User: The target is a YbhB/YbcL family Raf kinase inhibitor-like protein.

Target sequence: MTRIQLTSAVFADHAEIPRRYSGEGEDVSPPLTWTAAPAGTAELLLMCEDPDAPGPTFLHWLVTGIDPWTGGVEEGQEPHGGRSWPNGFGRPGWGGPMPPPGHGPHRYFFRLYALSEPVRLHDRPSADAVHGAVQGKELASGTLVGTYQRL

Starting minibinder: QSRRERFIEFMLRFLRRYVRMKGGSEELLRLLRRIESGNYSREDLQELYRQYRNVYRSMSEEEREAFFQ

Co-folded model of the target and the binder:
Amino acid sequence: MTRIQLTSAVFADHAEIPRRYSGEGEDVSPPLTWTAAPAGTAELLLMCEDPDAPGPTFLHWLVTGIDPWTGGVEEGQEPHGGRSWPNGFGRPGWGGPMPPPGHGPHRYFFRLYALSEPVRLHDRPSADAVHGAVQGKELASGTLVGTYQRL
Amino acid sequence: QSRRERFIEFMLRFLRRYVRMKGGSEELLRLLRRIESGNYSREDLQELYRQYRNVYRSMSEEEREAFFQ
Repeated sequence: MTRIQLTSAVFADHAEIPRRYSGEGEDVSPPLTWTAAPAGTAELLLMCEDPDAPGPTFLHWLVTGIDPWTGGVEEGQEPHGGRSWPNGFGRPGWGGPMPPPGHGPHRYFFRLYALSEPVRLHDRPSADAVHGAVQGKELASGTLVGTYQRL
Repeated sequence: QSRRERFIEFMLRFLRRYVRMKGGSEELLRLLRRIESGNYSREDLQELYRQYRNVYRSMSEEEREAFFQ
């Protein structure tokens, strides 16, 4: 399985996401950079999920249909060609971290998938539904983990 | 008490305090009652978190500080 390297200019892997990108701050999407997708990629899929939330894994960001030739996205922008879907807060695009104070850090998994064919999703996809839809279509993937907590 | 239970309890406390001060929609009040009764779905938990975030973001920095004493 080919690996995509997914990084951000504003936080290192397993490091704290700056407050600017959180629900406490300006709630803008962080900038991301990724290495080239393999030949045969039909689209890229970008998601951000929090498995540490109570209840199901919480979806913070979902973009499908991203052009396979892209290498990143700037802060506050949508990836080229991409279609944003409702996040767990009910709005399209990015919804930043906002765990309750005093509960320790939550992990925010940014995942980029290079897919052999487009995914099909229903109107309000859960994180689990996205993982199910990717099954059997993944050519390559990359993961970046950010953390965030409130004291 | 589990991390999940503390999270739910925190959001309930926050939203109940908000409702006492500012009022709340009938829909929000029904949600809070379902959560408090223990008779709630996974979707109710997502809605609880959504409501918490929306209320928090509607508040000024000064209001937030007063709420999280």

Every verdict on binding comes from a computed assessment of the interface, and the structures too are predicted rather than measured. What does Y49I do to the binder?

Model: It gives a predicted loss. Y49, on binder helix 3, lies against target F58, F89 and M98 and hydrogen-bonds to the M98 backbone. The variant has no reliable pose, but isoleucine plausibly falls short because it has neither the ring nor the hydroxyl. The starting design remains the parent.

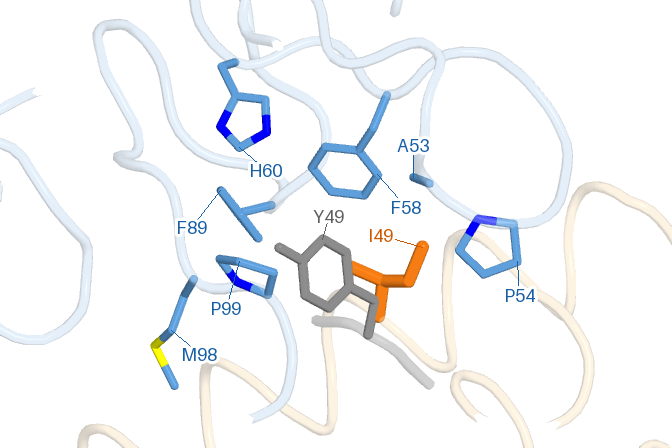
Y49I near target F58, F89 and M98, with the old side chain gray, the new one orange and target residues blue. Dashes in these pictures mark polar contacts in a single prediction; some don't hold up in repeat predictions, and the text doesn't count them.

User: What about N54W+R57H?

Model: Predicted affinity decreases. In the parent, N54 hydrogen-bonds to target R91, while R57 touches target D27 and bonds to the backbone of G23 and G25. Bulky tryptophan and shorter histidine may disrupt these polar links, though their placement is uncertain and neither can be blamed alone.

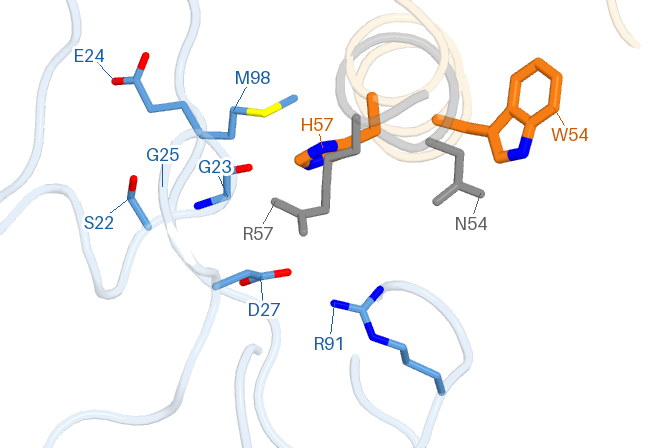
N54W+R57H with target G23, G25, D27 and R91.

User: And Y49M+R50K?

Model: This design is inferior by the score. It replaces both the tyrosine and an arginine that rests on target F89 and hydrogen-bonds to the G88 and F89 backbone. No dependable complex emerges, so lost ring packing and hydrogen bonding are only possible causes.

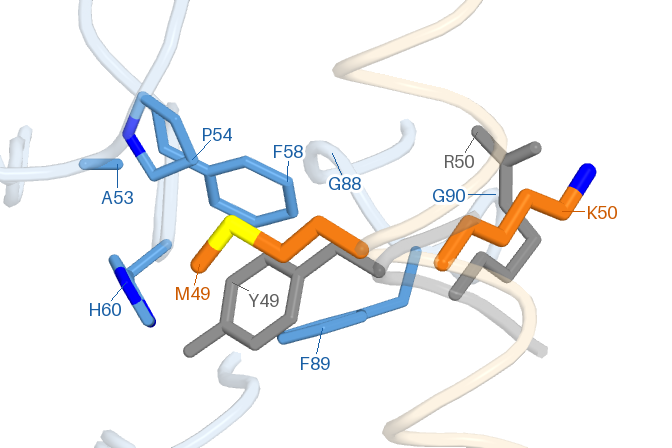
Y49M+R50K with target F58, G88 and F89.

User: How does F7Q fare?

Model: Predicted affinity increases, making this the new parent. On helix 1, F7 lies against target P54 and P100. Q7 keeps P100, meets H103 and hydrogen-bonds to H106, suggesting that an amide suits this histidine-lined spot. Nearby, binder R3 gains a bond to the target G104 backbone, while binder F10 and M11 pick up H103 and P100, respectively.

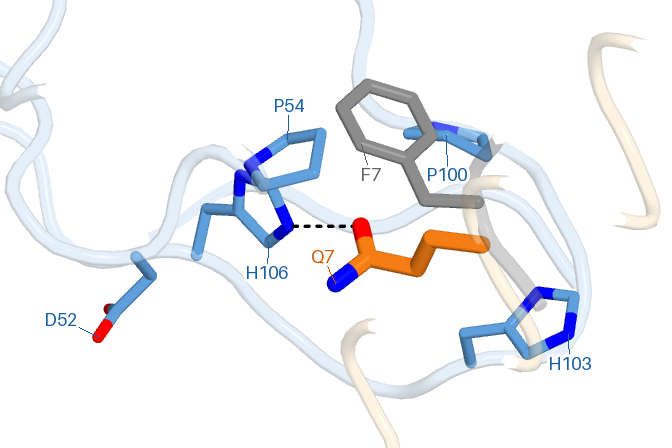
F7Q with target P54, P100, H103 and H106.

User: What happens with Q46N+R53L?

Model: The result is a large predicted loss. Q46 touches target P56 and F58. R53 forms a salt bridge with target D27, bonds to the G96 backbone and lies along F89, G95 and M98. Leucine cannot supply those polar interactions, and asparagine has less reach than glutamine. Either could matter, as the variant cannot be placed reliably.

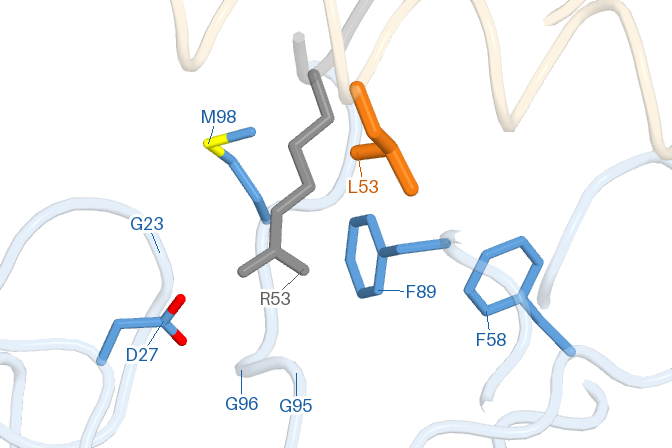
R53L with target D27, F89, G96 and M98.

User: What does F10T+Y49I give?

Model: Predicted affinity decreases sharply. Besides the Y49 ring, the binder gives up F10, which covers target P100, P101 and H103. The new contacts are uncertain, but two smaller, branched side chains probably cover these surfaces poorly.

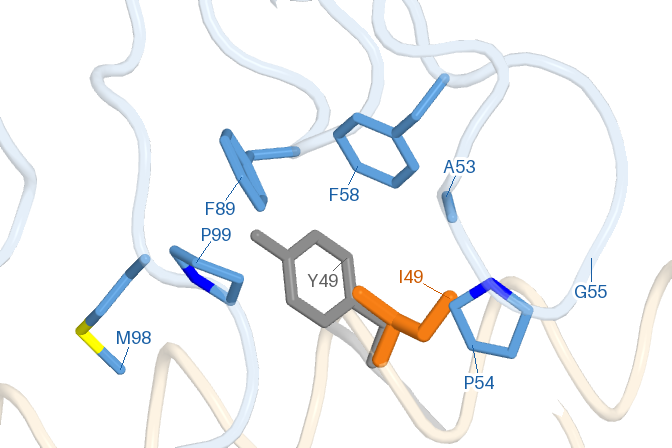
Y49I, overlaid on the parent's pose, with target F58, F89 and M98.

User: And Y49H?

Model: It is far inferior by the score, with no trustworthy binding arrangement. Histidine keeps a ring but is shorter and more polar. It may neither suit the hydrophobic patch of target F58, F89 and M98 nor reach the M98 backbone.

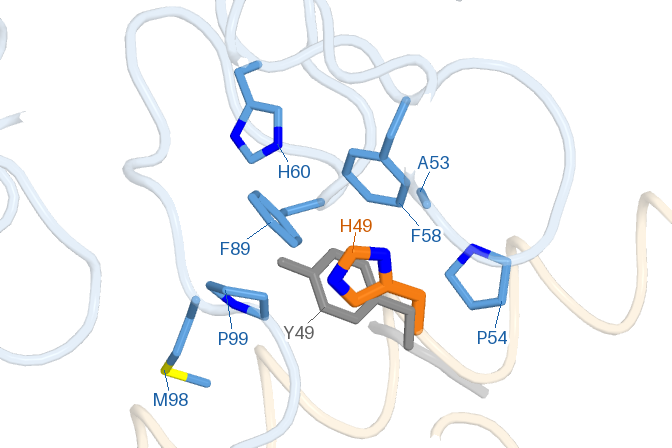
Y49H with target F58, H60, F89 and M98.

User: How about L45I+Y49F?

Model: This brings a large predicted loss. Phenylalanine lacks only the hydroxyl, hinting that the bond to the target M98 backbone matters. However, L45 sits against target P54 and G55, where isoleucine's different branching could also hurt. The pose is unresolved, and the two effects cannot be separated.

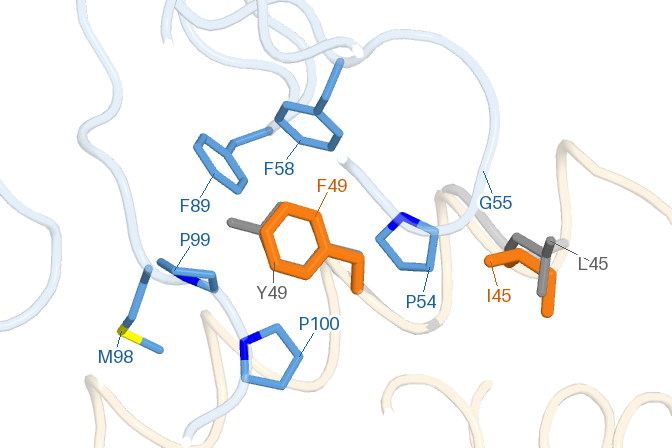
L45I+Y49F with target P54, G55, F58 and M98.

User: What does Q46F do?

Model: Predicted affinity decreases. F46 retains glutamine's contacts with target P56 and F58 and adds G88, while binder F10 loses touch with target H103. These changes do not clearly explain the result, but an extra contact is evidently no guarantee of improvement.

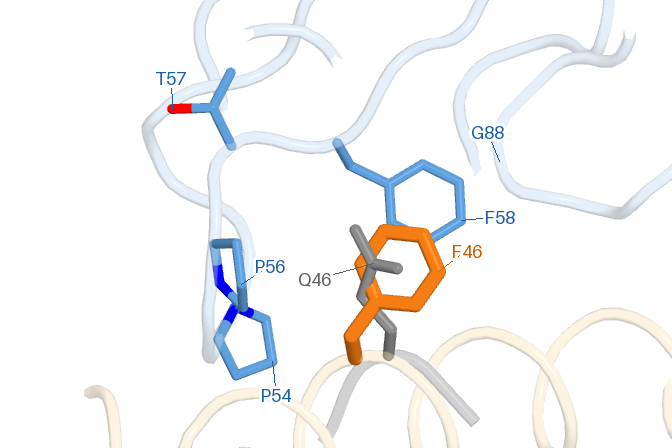
Q46F with target P56, F58 and G88.

User: And R3D?

Model: That is a predicted loss. R3, on helix 1, hydrogen-bonds to the backbone of target H103, G104 and P105, whereas D3 merely touches H103. The loop's carbonyls probably favor a long hydrogen-bond donor over a short, acidic side chain.

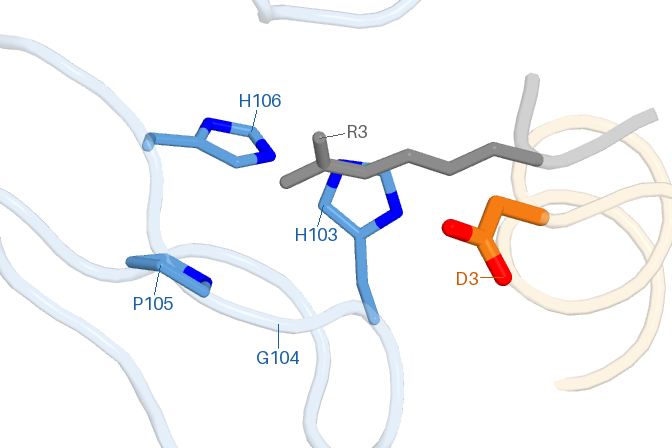
R3D with target H103, G104 and P105.

User: How does R6K+R42E compare?

Model: It is superior by the score, and both substitutions join F7Q in the parent. K6 stays against target H103, although a backbone hydrogen bond disappears, and E42 rests on target P56 as arginine does. The contacts leave the gain unexplained, though reducing the binder's positive charge might contribute.

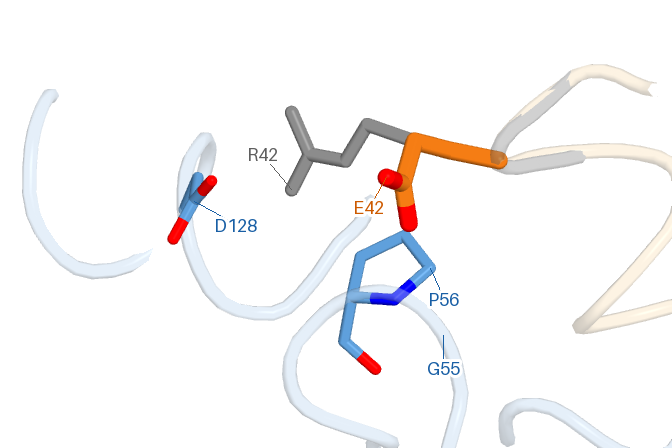
R42E with target G55, P56 and D128.

User: What about Q7M+R53L?

Model: Predicted affinity decreases. M7 adds contact with target P54 but forfeits the H106 hydrogen bond. L53 meets target F58, F89 and M98, without the D27 salt bridge or G96 bond. Binder Y49 also shifts from target F89 and M98 toward A53 and P54, losing its hydrogen bond. The new packing apparently fails to compensate, though either substitution could be responsible.

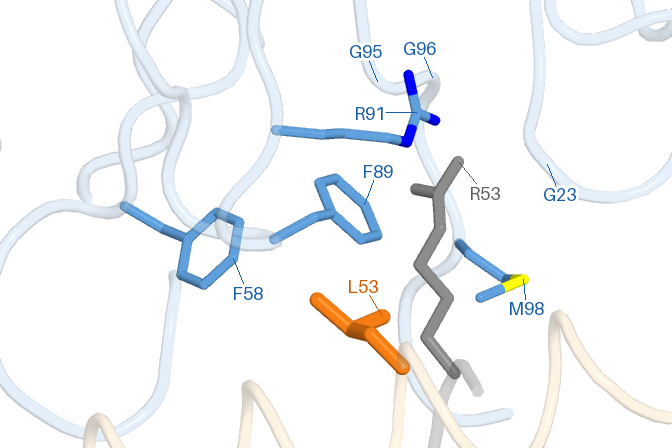
R53L with target F58, F89 and M98.

User: And F10Y+R50M?

Model: The pair yields a predicted gain and is carried forward. Y10 touches target P101 and H103 but no longer P100. M50 keeps target F89 while giving up arginine's contact and backbone bond with G88. Methionine may suit the nonpolar F89 ring, but neither substitution can be credited separately.

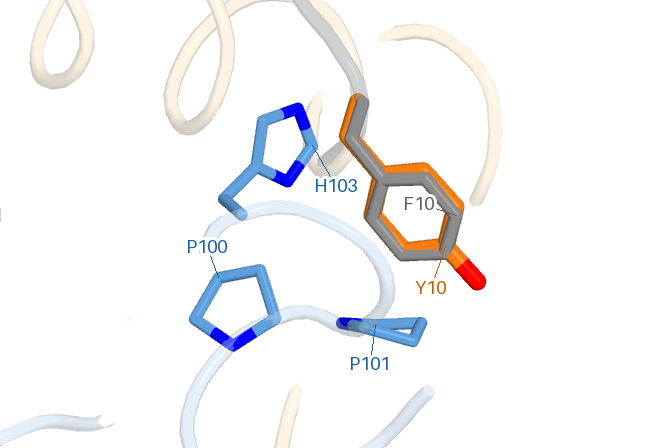
F10Y with target P100, P101 and H103.

User: What comes of E42F+Y52L?

Model: By the score, it is far inferior. In the parent, E42 touches target P56, while Y52 leans on target M98 and hydrogen-bonds to R150. Leucine cannot make that side-chain bond, and phenylalanine replaces a charge with hydrophobic bulk. Without a credible pose, the cause stays open.

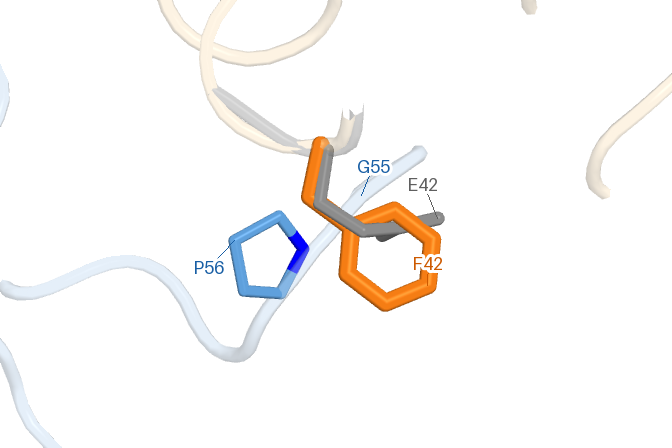
E42F with target G55 and P56.

User: How does R53Y fare?

Model: Predicted affinity increases, and Y53 enters the parent. It trades the salt bridge to target D27 and the G96 backbone bond for hydrogen bonds to D27 and R91, while staying against F89 and M98. Like arginine, and unlike leucine, tyrosine combines packing with polar bonding, and it may benefit from being uncharged near R91. Elsewhere, binder N54 gains a bond to the target F89 backbone, and binder Y10 swaps H103 for P100.

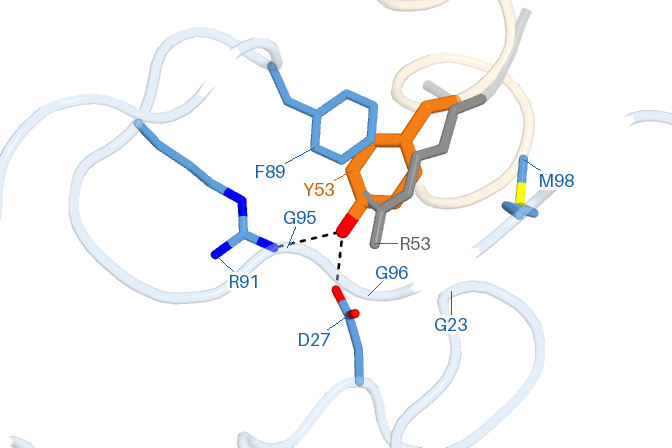
R53Y with target D27, F89, R91 and M98.

User: What about F14Y+I35V?

Model: Predicted affinity is essentially unchanged, so the parent stays. Position 14 on helix 1 and position 35 on helix 2 make no consistent contact with the target before or after, which probably explains why these conservative substitutions matter little.

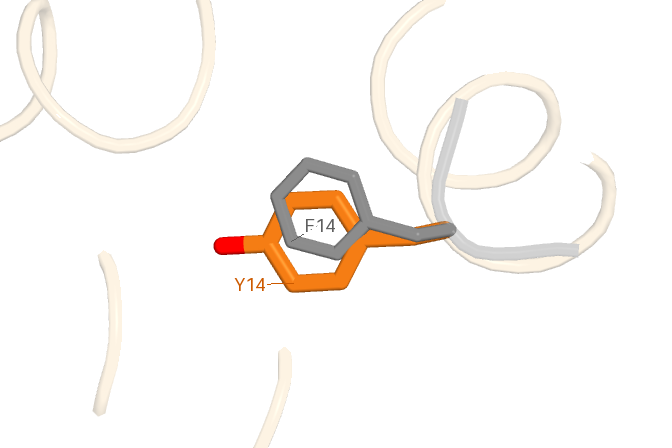
F14Y, with no target residue near enough to draw.

User: Which design is best overall?

Model: The one carrying R6K+F7Q+F10Y+R42E+R50M+R53Y, a large predicted gain over the start, with a confidently modelled interface.

Its sequence: QSRREKQIEYMLRFLRRYVRMKGGSEELLRLLRRIESGNYSEEDLQELYMQYYNVYRSMSEEEREAFFQ

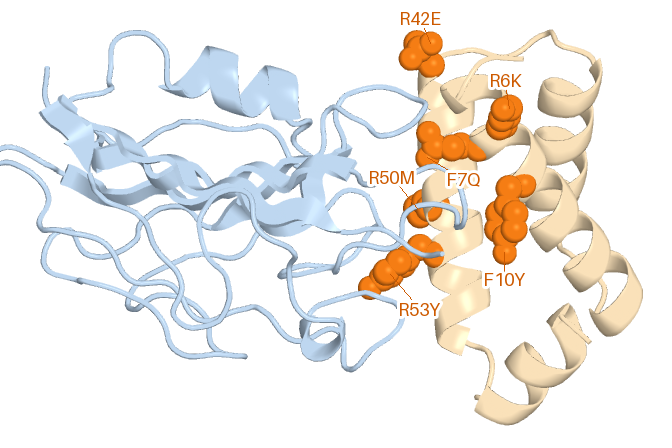
The whole final complex, with the target pale blue, the binder pale orange and side chains that differ from the start as orange spheres.

User: What does this target want from a binder?

Model: The predictions favor side chains that both pack and hydrogen-bond around target F58, F89 and M98. On binder helix 3, that means tyrosines: Y49 bonding to the M98 backbone, Y52 to R150, and Y53 to D27 and R91. Binder L45, Q46, M50 and Y56 supply surrounding packing, while the long, basic R57 reaches target D27 and the G23 and G25 backbone.

On helix 1, they favor a long donor, R3, for the target's H103 to P105 backbone, an amide, Q7, for target H106, and an aromatic ring at position 10 against target P100 and P101.

They argue against replacing Y49, putting aspartate at position 3 or placing phenylalanine at 46. Leucine at 52 or 53 and N54W+R57H also look unfavorable, though that evidence comes only from paired substitutions.